The target is the addiction module toxin RelE from an unclassified Candidatus Omnitrophota bacterium, or possibly one domain of it. The binding site is a mostly helical face with adjoining strand residues, mixing hydrophobic and charged side chains.

Target sequence: MYNLEISPSAFKYLEQLTKKHKNVADRIAYSLDRLRTEPLMGKKLMGELKGLRSLRVGDYRVIYCVVARKILIQVIKIGHRREIYT

The binder is a nanobody, numbered sequentially along its chain rather than by an antibody scheme.

Starting binder: QVQLVESGGGLVQAGGSLRLSCAASGFTISSAVMHWYRQAPGKEREWVAAIYFSAGLTHYADSVKGRFTISRDNAKNTVYLQMNSLKPEDTAVYYCNVQLFTGDGEPYEYWGQGTQVTVSA

Modelled complex:
Amino acid sequence: MYNLEISPSAFKYLEQLTKKHKNVADRIAYSLDRLRTEPLMGKKLMGELKGLRSLRVGDYRVIYCVVARKILIQVIKIGHRREIYT
Amino acid sequence: QVQLVESGGGLVQAGGSLRLSCAASGFTISSAVMHWYRQAPGKEREWVAAIYFSAGLTHYADSVKGRFTISRDNAKNTVYLQMNSLKPEDTAVYYCNVQLFTGDGEPYEYWGQGTQVTVSA
Repeated sequence: MYNLEISPSAFKYLEQLTKKHKNVADRIAYSLDRLRTEPLMGKKLMGELKGLRSLRVGDYRVIYCVVARKILIQVIKIGHRREIYT
Repeated sequence: QVQLVESGGGLVQAGGSLRLSCAASGFTISSAVMHWYRQAPGKEREWVAAIYFSAGLTHYADSVKGRFTISRDNAKNTVYLQMNSLKPEDTAVYYCNVQLFTGDGEPYEYWGQGTQVTVSA
């Protein structure tokens, strides 16, 4: 089972979602917990984002990488699909 | 059967402390986000704090930051809310809450019956 590290920006975004969109925040949290046993379930990203993965949660995206040597998932960013790459 | 049972409420003087407990049964709290809410008379239910699975991530409403601490004991399947420096405006019924997912479908939402906290001036 992998450990999760969550970036300050992703942490803050999730806090804001909990306040305004509890159901979305809870579903994102559920999907993050699944990554701990299924670290590769997000799609590989290409080009400048090579080495990262994107997990789809409804209209939201979780950008993360897997550090297999450390049995670790690093959550880089959480955002709405329309805004995640801006 | 999923159940959430809150306890530990009571009457306390301003500046005092209380610890609330939420005993969960029918699911494992380490795989879910556990919430505390509160509702004062004549007001809407308001979110207080959240704790995310076993990773130890916690979020708080601005009105309670620095005074309240959410924690869990996975072995006892219980979530806690340590409330310090209590104020009369903290007077409310406190509720434990969870949403449980079984995949991509709609989650099932569960609430406890609540525990009363009364803070006297």

All structures and effects here come from computation, not experiment. Every replacement is in the binder, and each mutant is compared with the parent sequence, the best design up to that point.

Problem: If you try F53→P in CDR2, what outcome for binding do you anticipate?

Solution: A predicted improvement. Phenylalanine lies against the target's A29 and D33, while proline touches only D33. Losing a contact does not explain the gain, but proline may stiffen the loop in a useful shape. This mutant becomes the parent sequence.

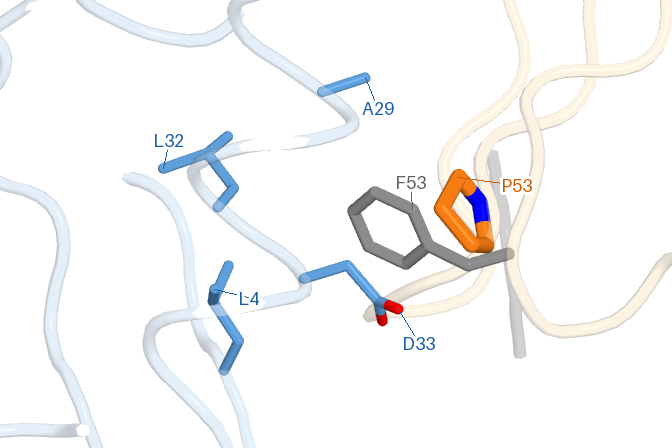
F53→P beside the target's A29 and D33, with the old side chain gray, the new one orange and target residues blue. Only one of the repeated predictions is pictured each time, with dashes for its possible hydrogen bonds; some don't hold up in repeat predictions, and the text doesn't count them.

Problem: Evaluate the effect of H35→R, in CDR1, on affinity.

Solution: Predicted affinity falls sharply. Histidine touches the target's K22 and D26 and hydrogen-bonds to D26. Arginine makes a salt bridge with D26, but the binder moves, its Y37 leaving the target's K22 and its D62 losing a salt bridge to the target's K19. The longer side chain probably does not fit.

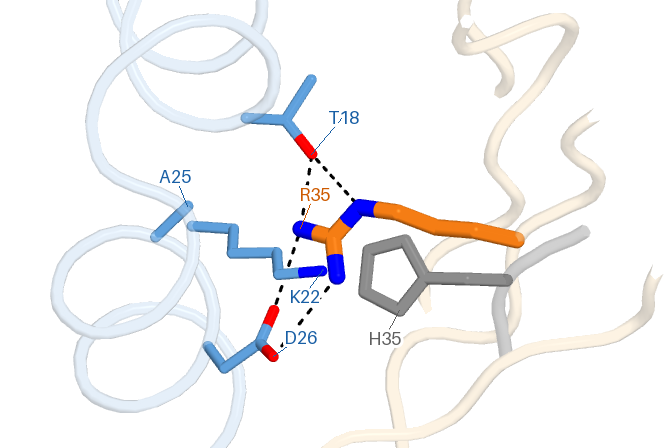
H35→R near the target's K22 and D26.

Problem: After S54→K in CDR2, how well does this binder bind?

Solution: Less well, the prediction says. Serine hydrogen-bonds to the target's D33. Lysine might seem a natural partner for that acid, but it reaches the target's L4 instead, resting against it and bonding to its backbone. The short bond to D33 appears more valuable.

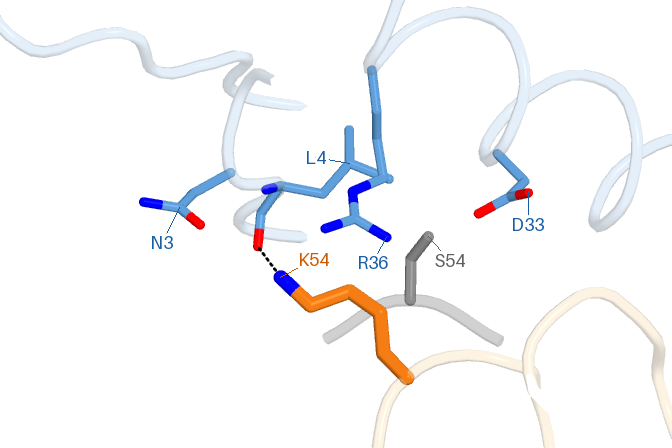
S54→K with the target's L4, D33 and R36.

Problem: Rate Y52→S, in CDR2, as positive, negative or null for affinity.

Solution: Strongly negative, as computed. Tyrosine lies against the target's L14 and A29 and hydrogen-bonds to its T18. With serine, the binder cannot be placed reliably at all. A hydroxyl without the ring presumably cannot span this stretch of the target.

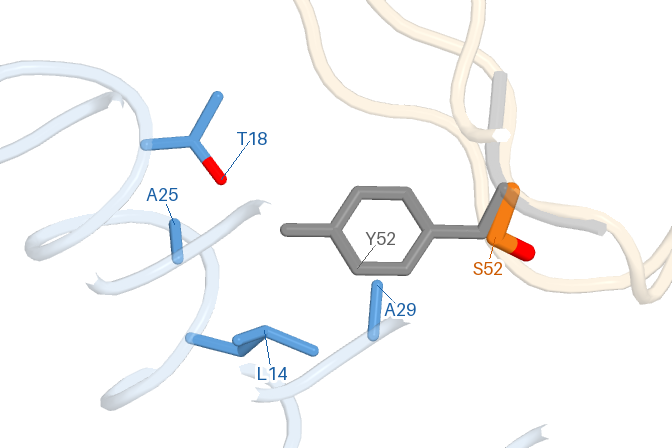
Y52→S, overlaid on the earlier design's pose, near the target's L14, T18 and A29.

Problem: Would S31→T, H59→Y and Q99→S together hurt the binder's grip?

Solution: No, they are predicted to improve it greatly. In CDR1, residue 31 only grazes the target's D33 either way. In CDR2, tyrosine keeps histidine's contacts with the target's F11 and E15, adds L14 and hydrogen-bonds to the F11 backbone. In CDR3, serine trades glutamine's hydrogen bonds to the target's N23 and D26 for one to K22. The binder's H35 also fits less closely against D26. Better cover of the hydrophobic patch may help, but no single replacement can be credited. All three enter the parent sequence.

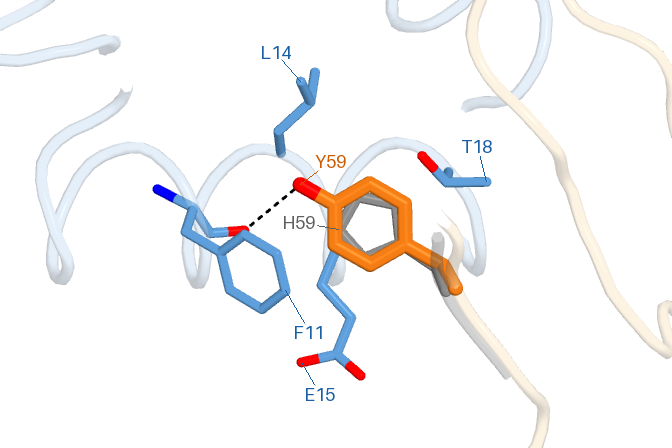
H59→Y among the target's F11, L14 and E15.

Problem: What do you anticipate for binding from E109→D in CDR3?

Solution: Essentially no predicted change. Both acids form a salt bridge with the target's K22, whose flexible side chain can probably accommodate either length. The parent sequence keeps glutamate.

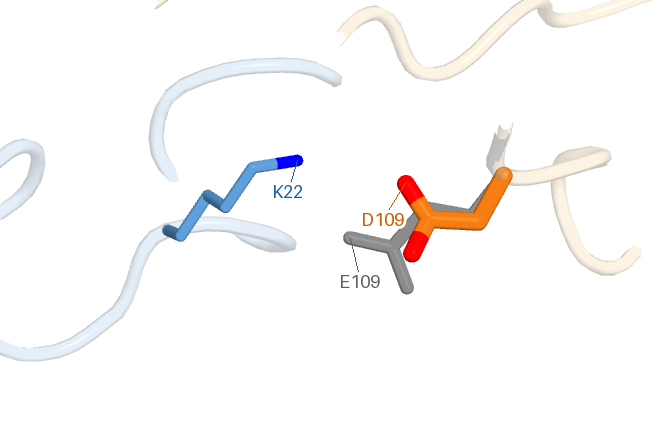
E109→D beside the target's K22.

Problem: Evaluate the effect of H35→Y on affinity.

Solution: Modelled affinity decreases. Tyrosine keeps the contact with the target's K22 and the hydrogen bond to D26, and also leans on D26. The binder's D104 gains a backbone hydrogen bond to the target's R27, but its V33 loses touch with D26 and its D62 nears the target's like-charged E15. As with arginine, extra bulk here seems to disturb the surrounding fit.

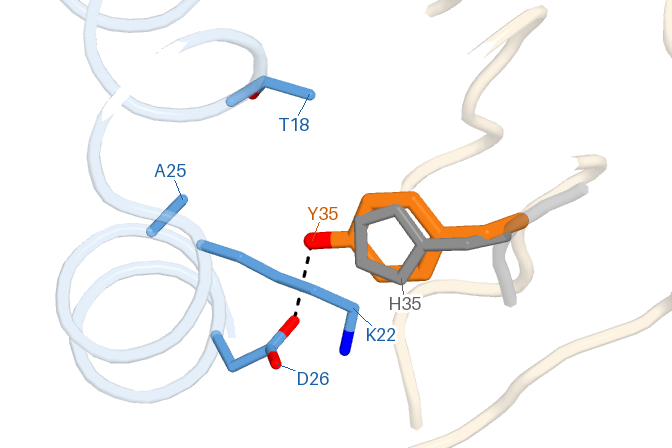
H35→Y near the target's K22 and D26.

Problem: After V33→S in CDR1, how well does the binder bind?

Solution: Better than before, by prediction. Both residues rest against the target's D26, and a small polar side chain plausibly suits that acid better than a hydrophobic one. The binder's D104 also gains a backbone hydrogen bond to the target's R27. Serine is carried into the parent sequence.

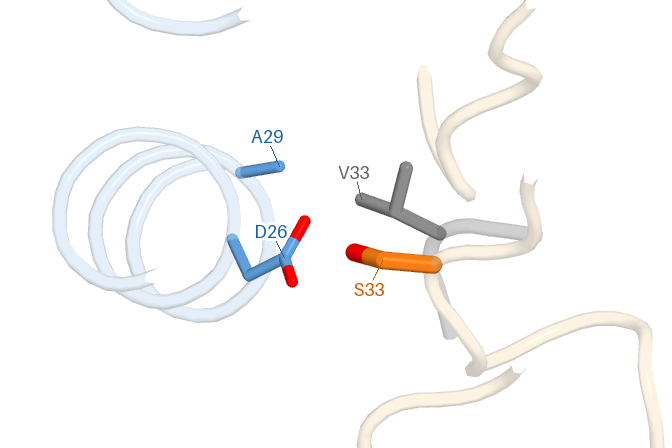
V33→S with the target's D26 and A29.

Problem: Rate the combination of Y52→F, S54→D and G105→H for affinity.

Solution: Negative, as modelled. Phenylalanine touches the target's L14, T18, A25 and A29 but cannot hydrogen-bond to T18. Aspartate gives up serine's bond to the target's D33 and lies against L4, while the binder's L57 leaves the target's I6. In CDR3, histidine keeps glycine's backbone bond to the target's R27. The two lost hydrogen bonds are plausible causes, though the effects cannot be separated.

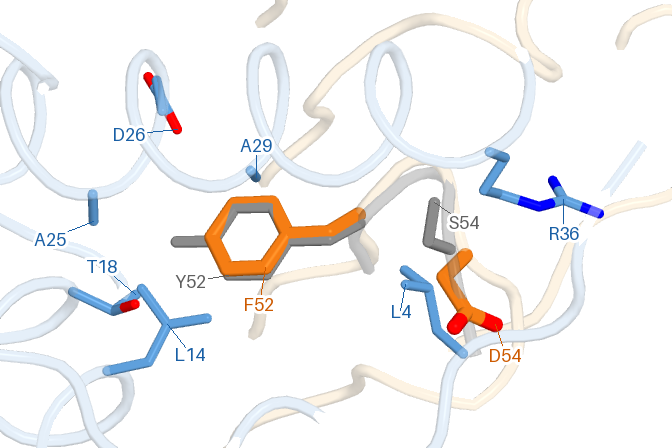
Y52→F and S54→D with the target's L4, L14, T18 and A29.

Problem: Would T58→I in CDR2 hurt the grip?

Solution: No, binding is expected to hold steady. Either residue merely brushes the target's F11. The binder's neighboring L57 gains a contact with the target's L14, to no evident benefit, and threonine stays.

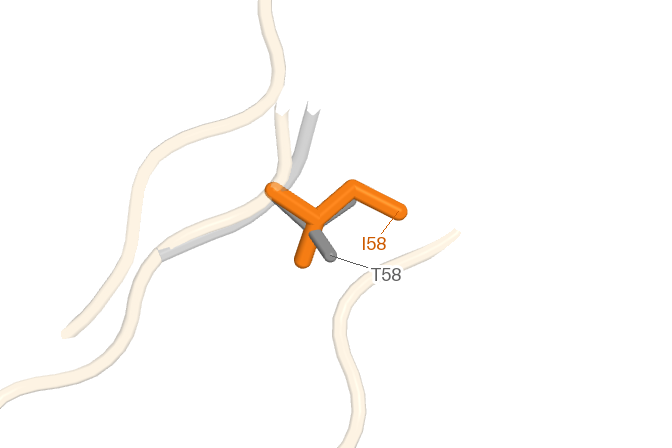
T58→I, with no target residue close enough to be drawn.

Problem: If you try L57→S in CDR2, what do you anticipate?

Solution: A predicted decline in binding. Leucine nestles against the target's I6 and F11, whereas serine hardly reaches F11. A small polar residue probably leaves this hydrophobic patch poorly covered.

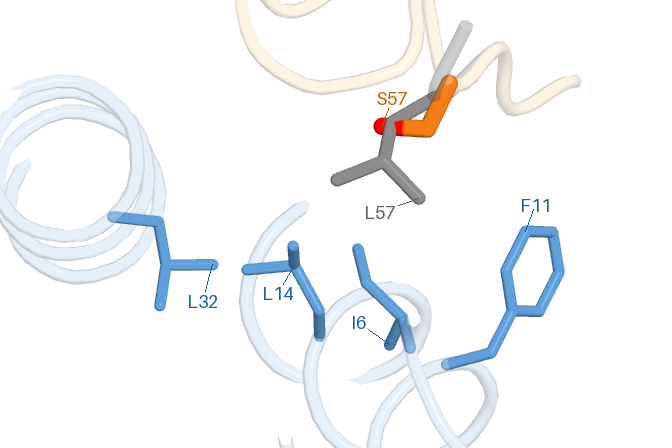
L57→S facing the target's I6 and F11.

Problem: Evaluate the effect of A50→G, in CDR2, on affinity.

Solution: Computed affinity decreases. Alanine makes only glancing contact with the target's T18, and glycine makes no lasting contact. So small a loss hardly explains the result, although glycine may also loosen the binder's backbone.

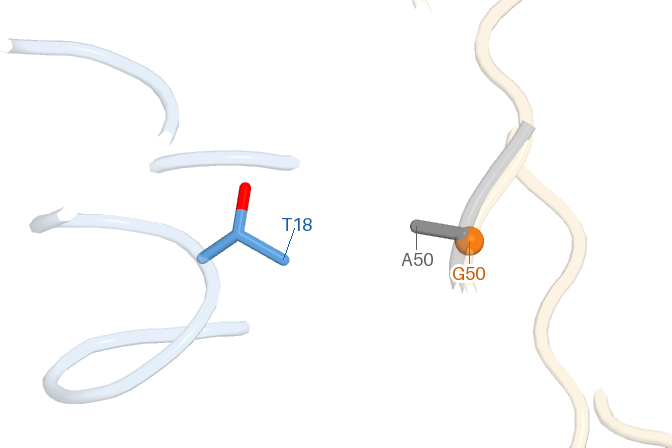
A50→G near the target's T18.

Problem: After E106→Q in CDR3, how well does the binder bind?

Solution: About as well as before, in the model. Both residues just skim the target's R27, so the negative charge seems to add little. The binder's G103 loses its backbone hydrogen bond to R27 without apparent cost. The parent sequence is unchanged.

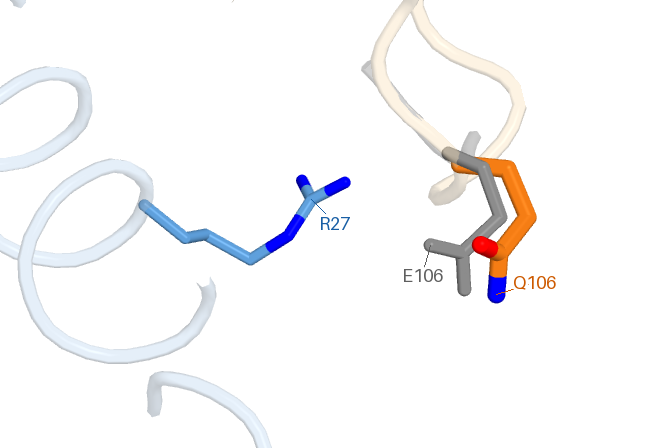
E106→Q near the target's R27.

Problem: Rate the combination of S33→Q, L57→P and D104→P for affinity.

Solution: Strongly negative, by prediction. Residue 33 leaves the target's D26 to touch E5 and hydrogen-bond to the backbone of L4 and I6. Residue 57 loses the target's I6 and F11. The binder's residues 103 and 104 lose their backbone bonds to the target's R27, with proline 104 just grazing the target's I76. Such different partners suggest the binder has docked another way, and no one replacement can be blamed.

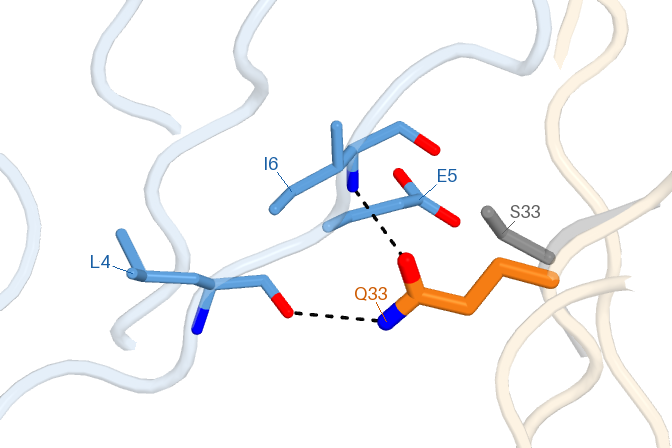
S33→Q by the target's L4, E5 and I6, with the old binder overlaid on the new pose.

Problem: Would T58→L hurt the grip?

Solution: No, predicted binding holds steady. Leucine, like threonine and isoleucine, scarcely meets the target's F11, so this side chain seems to offer little to the interface. Threonine remains.

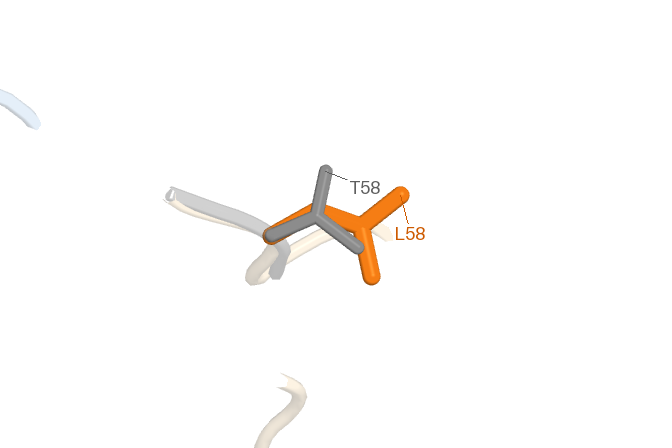
T58→L, with no target residue near enough to be shown.

Problem: What do you anticipate for binding from Y59→F?

Solution: Essentially no computed change. Phenylalanine loses the hydrogen bond to the backbone of the target's F11 but still covers F11, L14 and E15. The ring therefore seems to matter more than the hydroxyl. The parent sequence retains tyrosine.

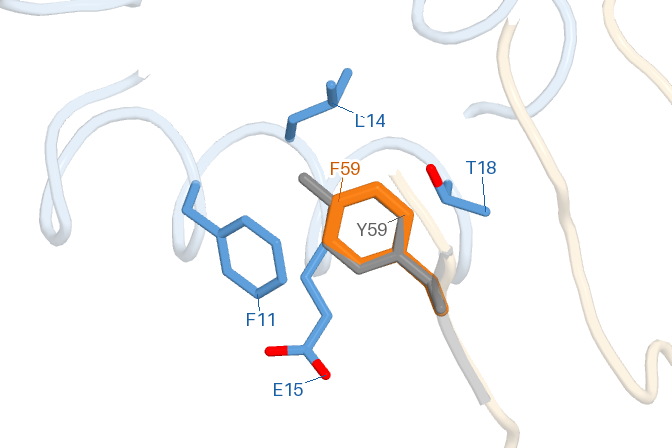
Y59→F against the target's F11, L14 and E15.

Problem: Evaluate the effect of L57→I on affinity.

Solution: There is no discernible effect on predicted affinity. Isoleucine keeps the contacts with the target's I6 and F11, and the binder's S54 adds a hydrogen bond to the backbone of the target's D33. A hydrophobic residue of similar size apparently serves equally well. Leucine stays.

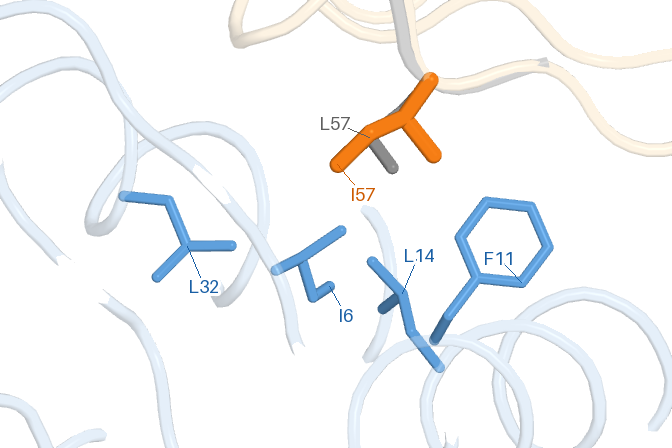
L57→I facing the target's I6 and F11.

Problem: After L57→W, Y59→K and E106→M, how well does the binder bind?

Solution: Far less well, as modelled. Tryptophan adds the target's L4 and L32 to I6 and F11. Lysine still touches the target's F11 and E15 but loses L14 and the bond to the F11 backbone, and methionine drifts from the target's R27. The binder repositions, and its G103 and D104 lose their backbone bonds to R27. Crowding at 57 or the missing ring at 59 could be responsible, but neither is tested alone.

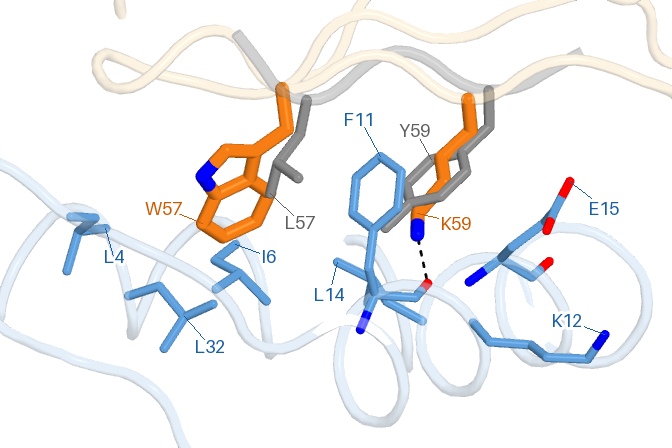
L57→W and Y59→K among the target's L4, I6, F11, L14, E15 and L32.

The best design overall carries S31→T, V33→S, F53→P, H59→Y and Q99→S. It is predicted to bind far better than the starting binder, with a confidently modelled interface.

Final binder: QVQLVESGGGLVQAGGSLRLSCAASGFTISTASMHWYRQAPGKEREWVAAIYPSAGLTYYADSVKGRFTISRDNAKNTVYLQMNSLKPEDTAVYYCNVSLFTGDGEPYEYWGQGTQVTVSA

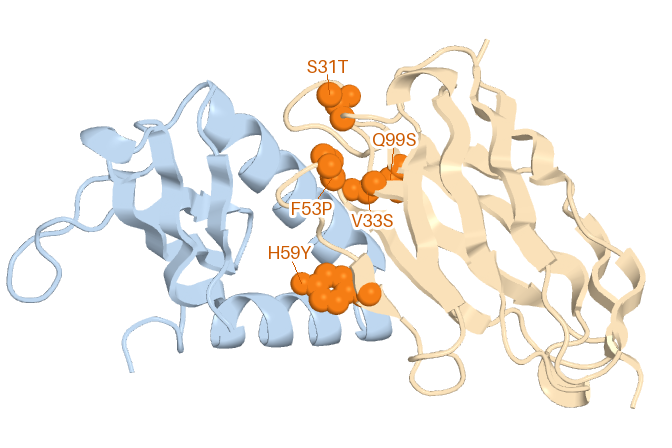
The whole final complex, with the target pale blue, the binder pale orange and the side chains that differ from the start as orange spheres.

On this target, the predictions favor covering the hydrophobic I6, F11, L14 and A29 with the binder's CDR2: tyrosine at 52, leucine or isoleucine at 57, and tyrosine or phenylalanine at 59. They also favor alanine over glycine at 50, and proline at 53 and serine at 54 facing the target's D33.

Around the target's K22 and D26, they favor compact polar side chains: serine at 33 and histidine at 35, joined in the best design by serine at 99, with either acid at 109. That design also keeps the binder's F101 against the target's R27 and Y30, CDR3 backbone bonds to R27, and framework salt bridges to the target's K19 and E15. Binder positions 58 and 106 tolerate the single replacements tried.

The predictions disfavor shrinking 52 or 57 to serine, enlarging 35, and putting lysine at 54. A new salt bridge or extra contact tends not to pay when it displaces the binder from the fit it already has.